Student: The target is a bacterial response regulatory domain-containing protein: MLVEDDRSIRRYLEVILQRAGYSVITAADGLEAMKAALASRIDAVVTDAIMPHLNGYELCRFLRHHPKFASLPVVLLSGLEHAQAASATDRADIYLSKPVRPDELTNCLARLLLKAA

The starting minibinder is: SVYRRRARYIVKKFELGPAAAGVARDFIRFVDAYDRQLPDAVVKRTVKRILLKHGVTDPEMISQLQDVFGHVFYLAMRAKEEAERRRRGGPPAQ

In silico complex, binder last:
């Protein structure tokens, strides 16, 4: 699942992931992402850190504290600042600095999904 | 406030129809009544009671909304605890 509020950035990242062979579900914010995660089978989450309604850190906390999603691979796309997690259990698996390089994103996802398999 | 906007957004996105306004109002009143975290089971039971009161009876919908509103309740209490701490120069977060 790709979570990004900017429509142009969301489309750019979606194309990168599709070209790497992923089936992509998109959400425009953390609240839409929670609904989509509860309604669909998700193998990984790529989320922006800063989003309206519910941000990427708050979304990651939801996933980590949900019995269905506690081990779900999460990549958080941050600005110049990295993790602001309140505890170790609320952490994403990987934090990538923006701007996101296509190879950096696809390489980290491939590694996370291989390890989760 | 953040949790009031979140509650209204959730009931819209879950398409609760006629129940939407009542569910959002009663959830907001529930959050308004507390200034600290509650056990997860208490929050989920309260959310289920609100949903049933307004005619939301689908077990899957109830389960999903318990998870989503439960998370919003948690974030709201954390924000209230942080605000109280800043006002008092205050104690460490739990």
């Amino acid at each position: 699942m790709l979570v990004e509020d900017d429509r142009s950035i969301r489309r750019y990242l979606e194309v990168i992931l599709q070209r790497a062979g992923y089936s992509v579900i998109t959400a425009a914010d953390g609240l839409e992402a929670m609904k989509a995660a509860l309604a669909s089978r998700i193998d990984a989450v790529v989320t922006d850190a800063i989003m309206p309604h519910l941000n990427g850190y708050e979304l990651c906390r939801f996933l980590r504290h949900h019995p269905k999603f506690a081990s779900l691979p999460v990549v958080l796309l941050s600005g110049l600042e990295h993790a602001q997690a309140a505890s170790a259990t609320d952490r994403a698996d990987i934090y990538l600095s923006k701007p996101v390089r296509p190879d950096e994103l696809t390489n980290c996802l491939a590694r996370l999904l291989l390890k989760a398999a | 406030s953040v949790y009031r906007r979140r509650a209204r957004y959730i009931v819209k996105k879950f398409e609760l129809g006629p129940a939407a306004a009542g569910v959002a109002r009663d959830f907001i009143r529930f959050v308004d009544a507390y200034d600290r975290q509650l056990p997860d089971a208490v929050v989920k039971r309260t959310v289920k009671r609100i949903l049933l009161k307004h005619g939301v009876t689908d077990p899957e919908m109830i389960s999903q909304l318990q998870d989503v509103f439960g998370h919003v309740f948690y974030l709201a209490m954390r924000a209230k605890e942080e605000a109280e701490r800043r006002r008092r120069g205050g104690p460490p977060a739990q």

Tutor: All structures and binding changes here are computed, and none is confirmed by measurement.

Student: What does Tyr9→His do in the binder's first helix?

Tutor: Computed binding goes down. Tyr9 hydrogen-bonds to the target's Asp29 and Glu32 and lies against Leu31 and His53. With histidine the binder docks differently, and this position meets target Asp5 instead, suggesting that tyrosine's reach and hydroxyl help set the pose.

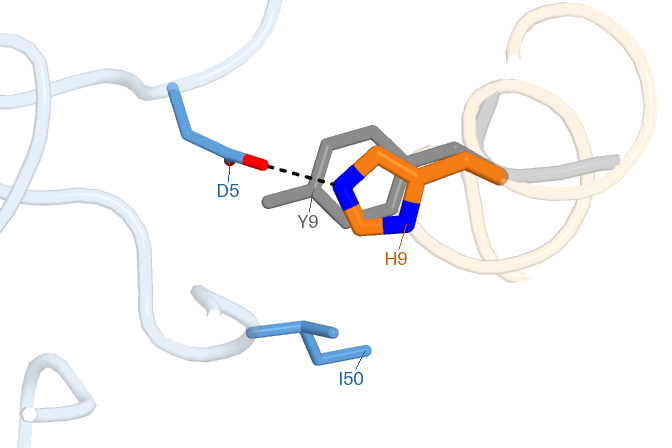
Tyr9→His near target Asp5 and Ile50, with the old binder overlaid on the new pose; close-ups show old side chains gray, new ones orange and target residues blue. Here and below, any dashes link polar atoms that lie close in one sampled model; the description keeps to bonds found in a majority of the models.

Student: And Phe14→Leu, in the same helix?

Tutor: It is predicted to bind worse. Phe14 rests on target Lys35, while leucine meets target Ile9 in a different pose. The broad ring may suit lysine's hydrocarbon stem better.

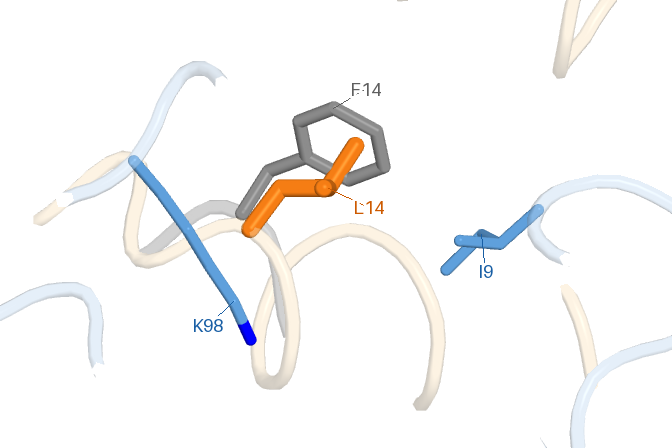
Phe14→Leu near target Ile9 and Lys98, with the old binder overlaid on the new pose.

Student: What about its neighbor, Lys13→Trp?

Tutor: Predicted binding is greatly reduced. Lys13 forms a salt bridge with target Glu32 and a backbone hydrogen bond to Lys35. Tryptophan only leans against those two, and the pose shifts, costing contacts at binder Tyr9 and His71. The ring is probably too bulky here.

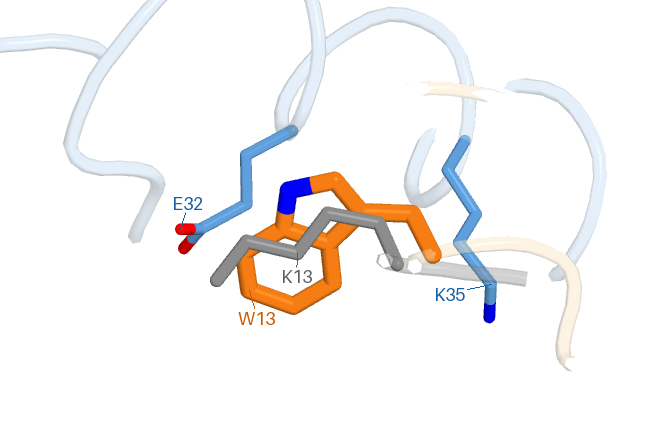
Lys13→Trp with target Glu32 and Lys35.

Student: In the fourth helix, how do Gln64→Tyr and Tyr74→Trp fare together?

Tutor: They come out far behind in the prediction. Gln64 originally touches target Leu38, and Tyr74 hydrogen-bonds to target Arg61. With both enlarged, no reliable docking emerges, so the contacts cannot say which is responsible.

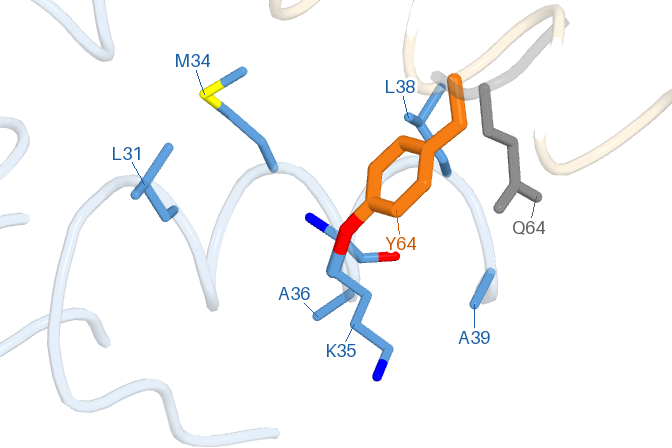
Gln64→Tyr with target Leu31, Met34, Lys35, Leu38 and nearby residues.

Student: Arg6→His with Glu60→Arg?

Tutor: Computed binding drops sharply, and the placement is uncertain. In the first helix, Arg6 lies on target Leu31, hydrogen-bonds to the His53 backbone and pairs with Glu58, while Glu60 in the fourth only grazes Leu38. Losing arginine's reach and charge is a plausible cause, but is not isolated.

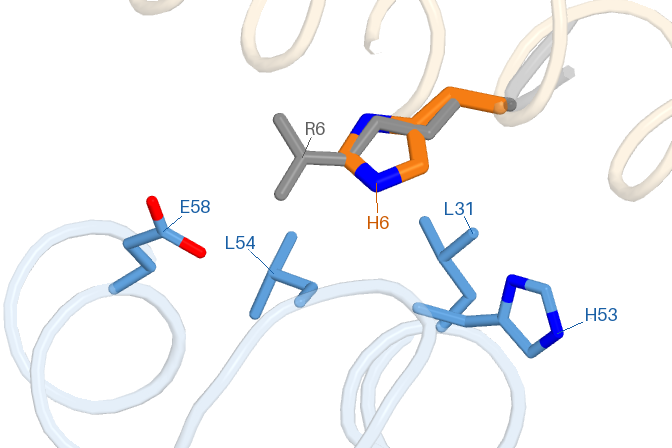
Arg6→His with target Leu31, His53, Leu54 and Glu58.

Student: Suppose we take Tyr9→Met and Glu60→Met.

Tutor: That variant is inferior by the score. The binder docks differently, with Met9 brushing target Ile50 and Met60 against Pro99 and Arg101. Both replacements of Tyr9 thus accompany a changed pose, though here a second mutation may contribute.

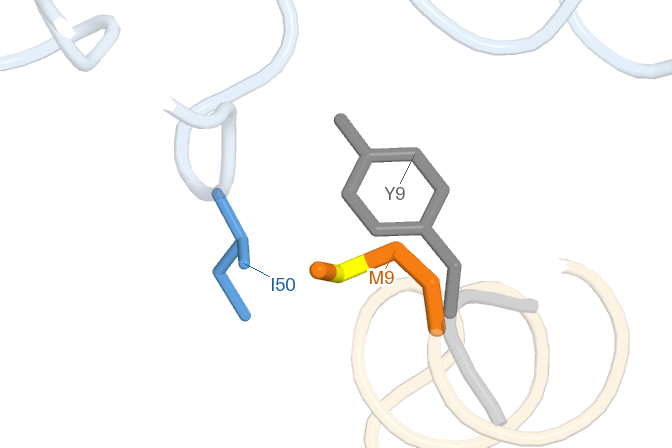
Tyr9→Met near target Ile50, with the old binder overlaid on the new pose.

Student: How about Asp67→Ala and His71→Phe, both in the fourth helix?

Tutor: Predicted binding is improved, making this the best design so far. Ala67 keeps target Leu38 but loses Phe62 and the hydrogen bond to His66. Phe71 gives up histidine's hydrogen bond to the Glu58 backbone, yet nestles against Glu58 and Leu54 as well as Met34, Arg61 and Phe62. A nonpolar ring seems suited to this largely greasy patch, although the two mutations share the result.

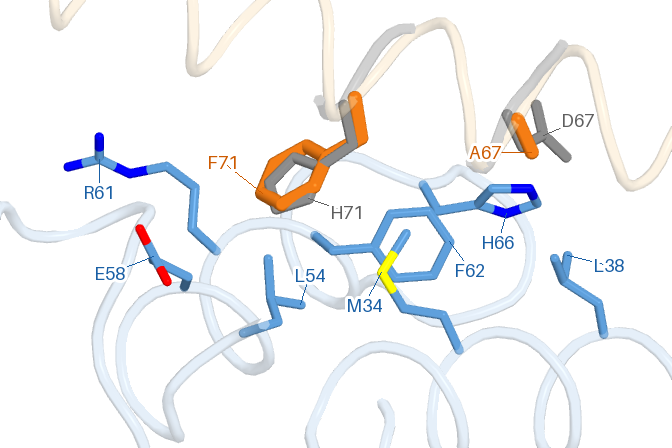
His71→Phe and Asp67→Ala with target Met34, Leu38, Leu54, Phe62, His66 and nearby residues.

Student: Building on that, what does Gln64→Ile do?

Tutor: Predicted binding is essentially unchanged, so Gln64 stays. Either side chain touches target Leu38, and making that contact more hydrophobic brings no evident gain.

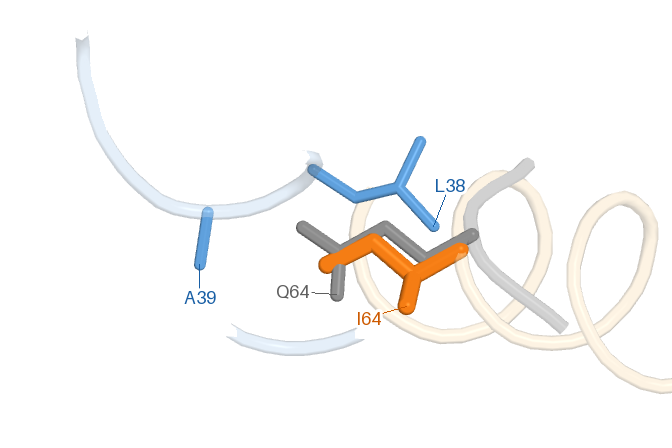
Gln64→Ile with target Leu38 and Ala39.

Student: And Ala67→Trp with Phe71→Asn?

Tutor: This variant is predicted to bind far worse. Trp67 spreads across target Met34, Leu38, Phe62, His66 and Phe69, but Asn71 retains only Phe62, and binder Tyr9 loses its hydrogen bond to Glu32. The added bulk apparently cannot replace the ring at 71, or is itself disruptive.

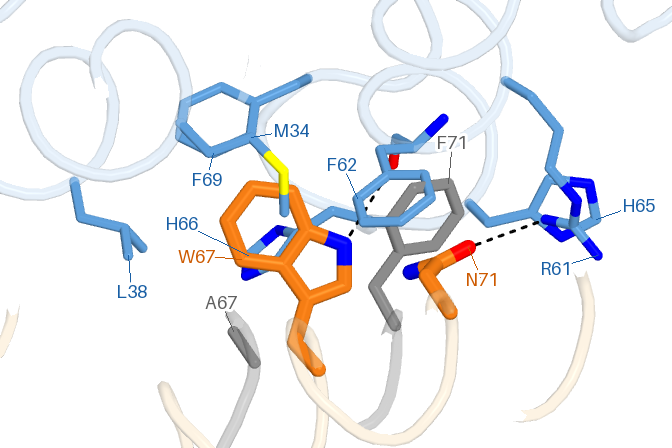
Ala67→Trp and Phe71→Asn with target Met34, Leu38, Phe62, His66, Phe69 and nearby residues.

Student: What happens with two charge reversals, Arg6→Glu and Arg78→Glu?

Tutor: Computed binding goes down. In the fourth helix, Glu78 turns a like-charge encounter with target Arg61 into a salt bridge. However, Glu6 loses the bridge to Glu58 while still contacting Leu31 and His53, and Tyr9 loses its bond to Glu32. These losses may outweigh the new pairing.

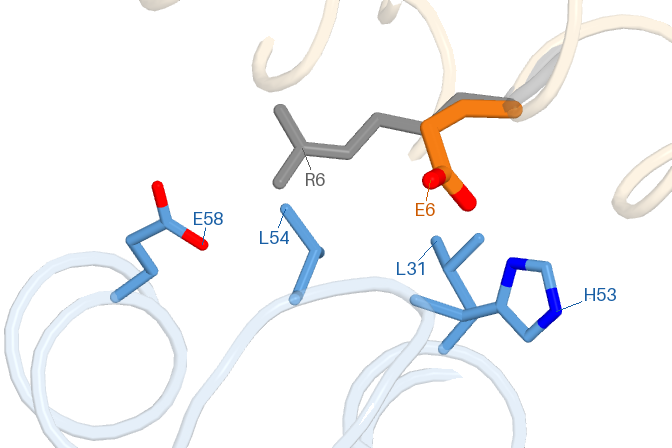
Arg6→Glu with target Leu31, His53, Leu54 and Glu58.

Student: What about Arg78→Tyr alone?

Tutor: It comes out about level in the prediction, and Arg78 is kept. Tyrosine removes the positive charge near target Arg61 but makes no lasting contact, so that repulsion seems to cost little.

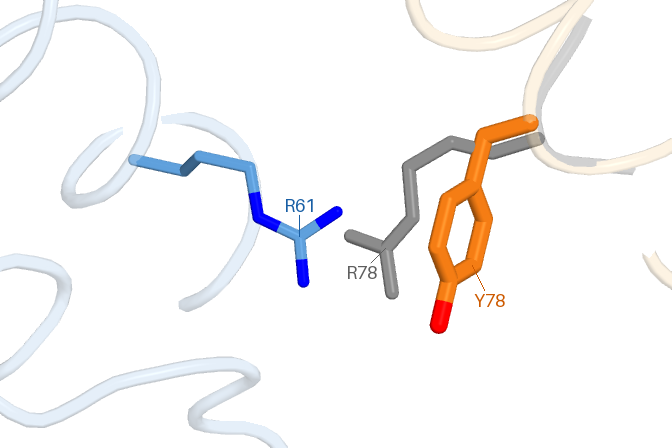
Arg78→Tyr with target Arg61.

Student: Then Leu75→Phe with Arg78→Asn?

Tutor: By the score, it is far inferior. Leu75 sits against target Glu58, and phenylalanine also reaches Arg61. Asn78 has no stable partner, and Tyr9's bond to Glu32 disappears. Since position 78 tolerates tyrosine, crowding at 75 is the likelier cause, though unproven.

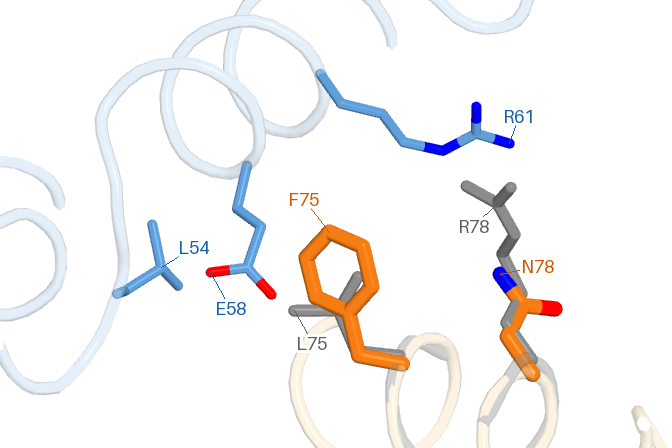
Leu75→Phe and Arg78→Asn with target Leu54, Glu58 and Arg61.

Student: How do Phe71→Leu and Arg78→Gly compare?

Tutor: They come out behind in the prediction. Leu71 keeps target Met34, Leu54 and Phe62 but misses Glu58 and Arg61, and Gly78 holds no contact. Tyr9 again loses its bond to Glu32. Leucine may underfill the patch, and glycine may loosen the helix.

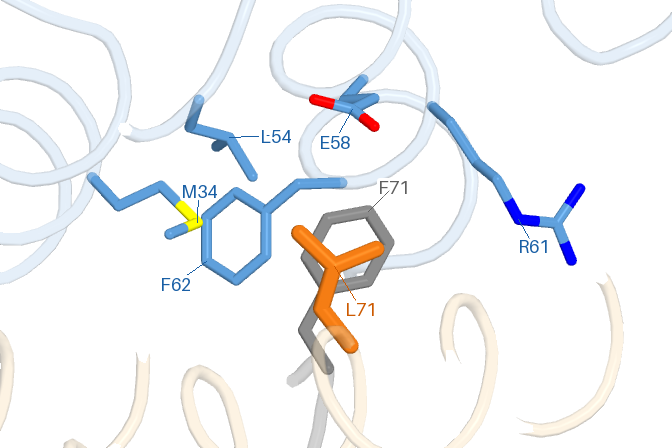
Phe71→Leu with target Met34, Leu54, Glu58, Arg61 and Phe62.

Student: What about Gln37→Pro, in a binder loop, with Ala67→Asp?

Tutor: Computed binding goes up, and this becomes the best design so far. Restoring Asp67 recovers the hydrogen bond to target His66 while keeping Leu38. Neither residue at 37 holds a target contact. Proline might stiffen the loop, but the two effects cannot be separated.

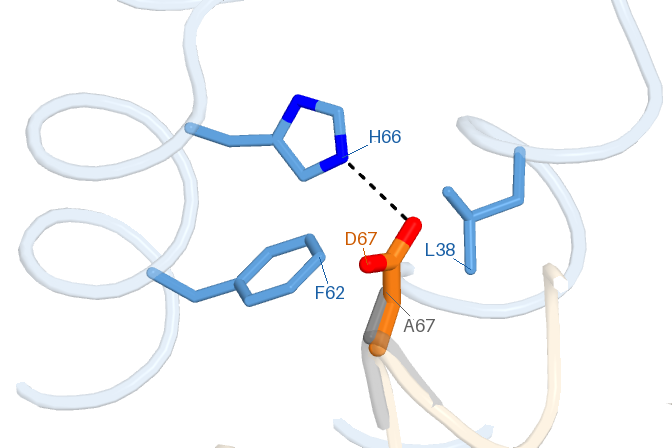
Ala67→Asp with target Leu38, Phe62 and His66.

Student: From there, Asp67→Tyr and Phe71→Glu?

Tutor: Predicted binding is much reduced. Tyr67 touches target Phe62, His66 and Pro67, but loses Leu38 and the hydrogen bond. Glu71 gains a salt bridge to Arg61 while letting go of Leu54 and Glu58. A charge beside Met34 and Phe62 is probably a poor trade for the ring.

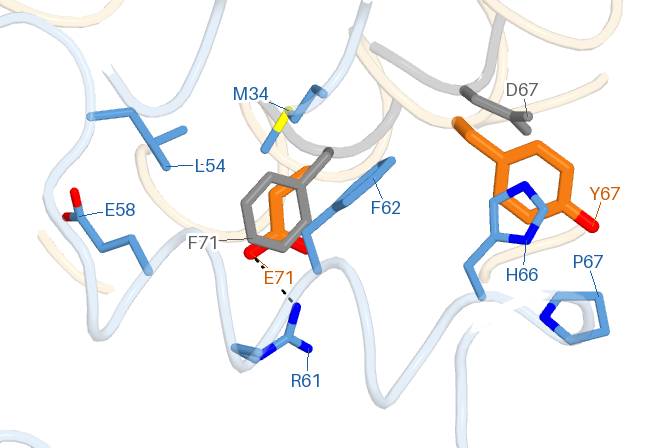
Phe71→Glu and Asp67→Tyr with target Met34, Arg61, Phe62, His66, Pro67 and nearby residues.

Student: And Tyr74→Asp?

Tutor: Computed binding stays about the same, and Tyr74 remains. Aspartate loses tyrosine's packing and hydrogen bond with target Arg61 and forms no steady salt bridge, so this contact appears dispensable.

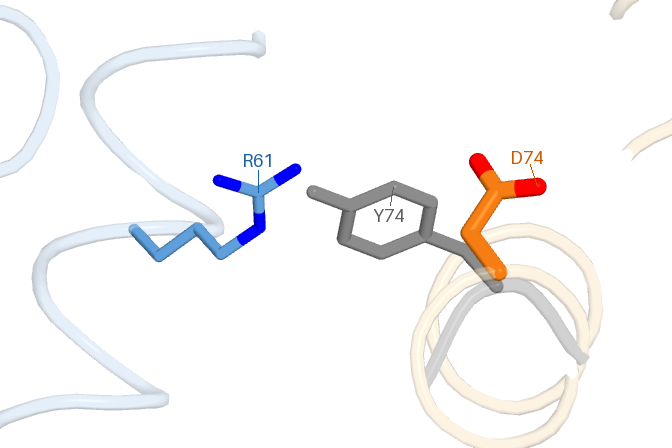
Tyr74→Asp with target Arg61.

Student: What do Ile10→Ser and Val68→Gly do?

Tutor: The pair is predicted to bind far worse, with no dependable pose. Ile10 in the first helix covers target Leu31, and Val68 in the fourth covers Met34. Shrinking both presumably strips away hydrophobic packing and may also weaken the binder's fold.

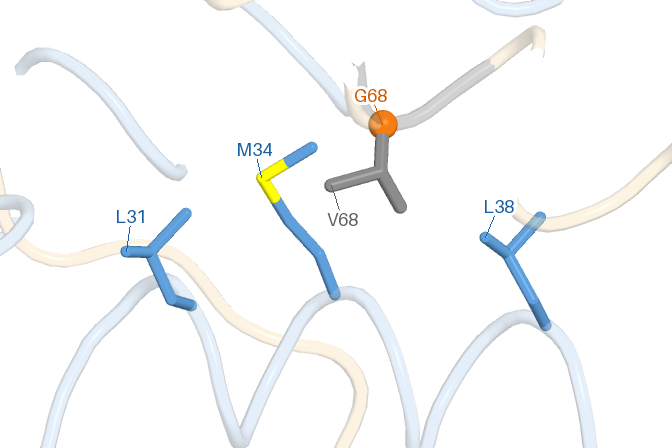
Val68→Gly with target Leu31, Met34 and Leu38, the variant overlaid on the earlier design's pose.

Student: How about Lys13→Ile?

Tutor: It comes out far ahead in the prediction and is now the best design so far. Isoleucine gives up the salt bridge to target Glu32 but still touches that residue, keeps the backbone hydrogen bond to Lys35 and adds Leu31. Set beside tryptophan's result, this suggests that compact nonpolar packing matters more here than charge.

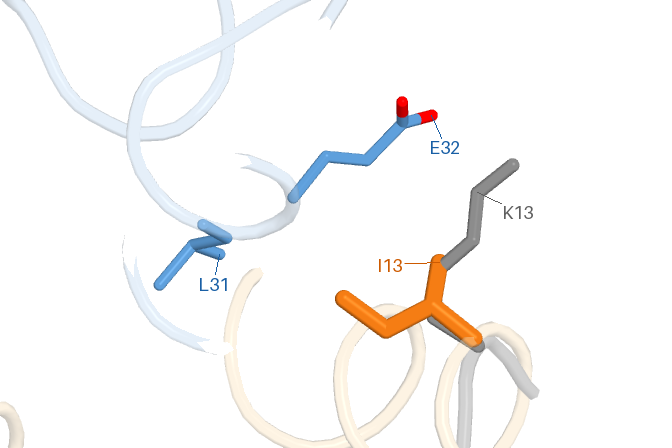
Lys13→Ile with target Leu31 and Glu32.

Student: And Phe71→Asn with Arg78→Lys?

Tutor: Computed binding goes down. Asn71 keeps only target Met34 and Phe62, and Lys78 finds no lasting partner. Binder Asp67 picks up Phe62, but that apparently does not make up for the lost ring.

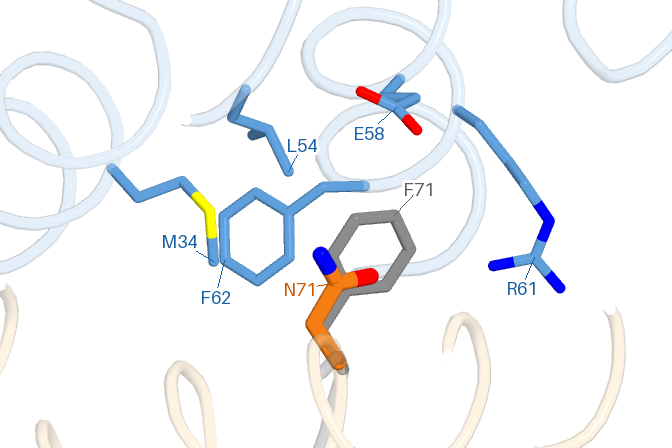
Phe71→Asn with target Met34, Leu54, Glu58, Arg61 and Phe62.

Student: Which design is best overall?

Tutor: The one carrying Lys13→Ile, Gln37→Pro and His71→Phe, with Asp67 restored. It is predicted to bind far better than the start, with a confidently modelled interface.

Its sequence is: SVYRRRARYIVKIFELGPAAAGVARDFIRFVDAYDRPLPDAVVKRTVKRILLKHGVTDPEMISQLQDVFGFVFYLAMRAKEEAERRRRGGPPAQ

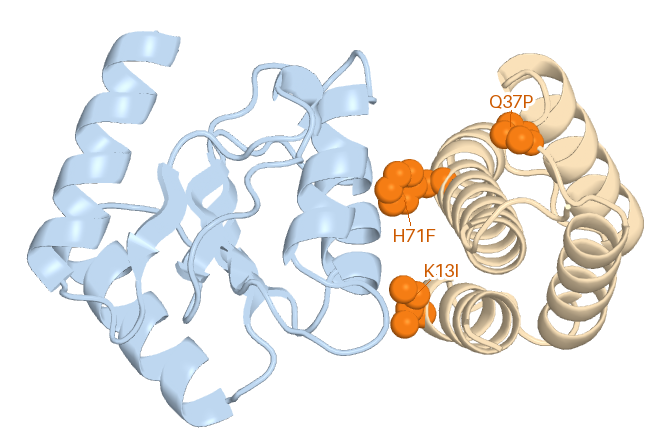
The final complex, with the target pale blue, the binder pale orange and side chains that differ from the start as orange spheres.

Student: So what does this target want from a binder?

Tutor: The predictions favor nonpolar packing from two helices, bordered by polar contacts. In the first helix, they favor compact Ile13 beside Ile10 on target Leu31, Phe14 on Lys35, and Tyr9 bonding to Asp29 and Glu32. In the fourth, they favor Phe71 against target Met34, Leu54 and Phe62, supported by Val68 and Leu75. Long, positive Arg6 reaching target Glu58 and small, polar Asp67 bonding to His66 complete the site. The evidence for 6, 10, 67, 68, 71 and 75 comes only from paired mutations.

Binder positions 64, 74 and 78 each tolerate a substitution without predicted gain. The predictions argue against tryptophan at 13, bulky rings at 67 or 75, smaller or polar residues at 71, shrinking 10 and 68 together, and giving up established contacts for a salt bridge to target Arg61.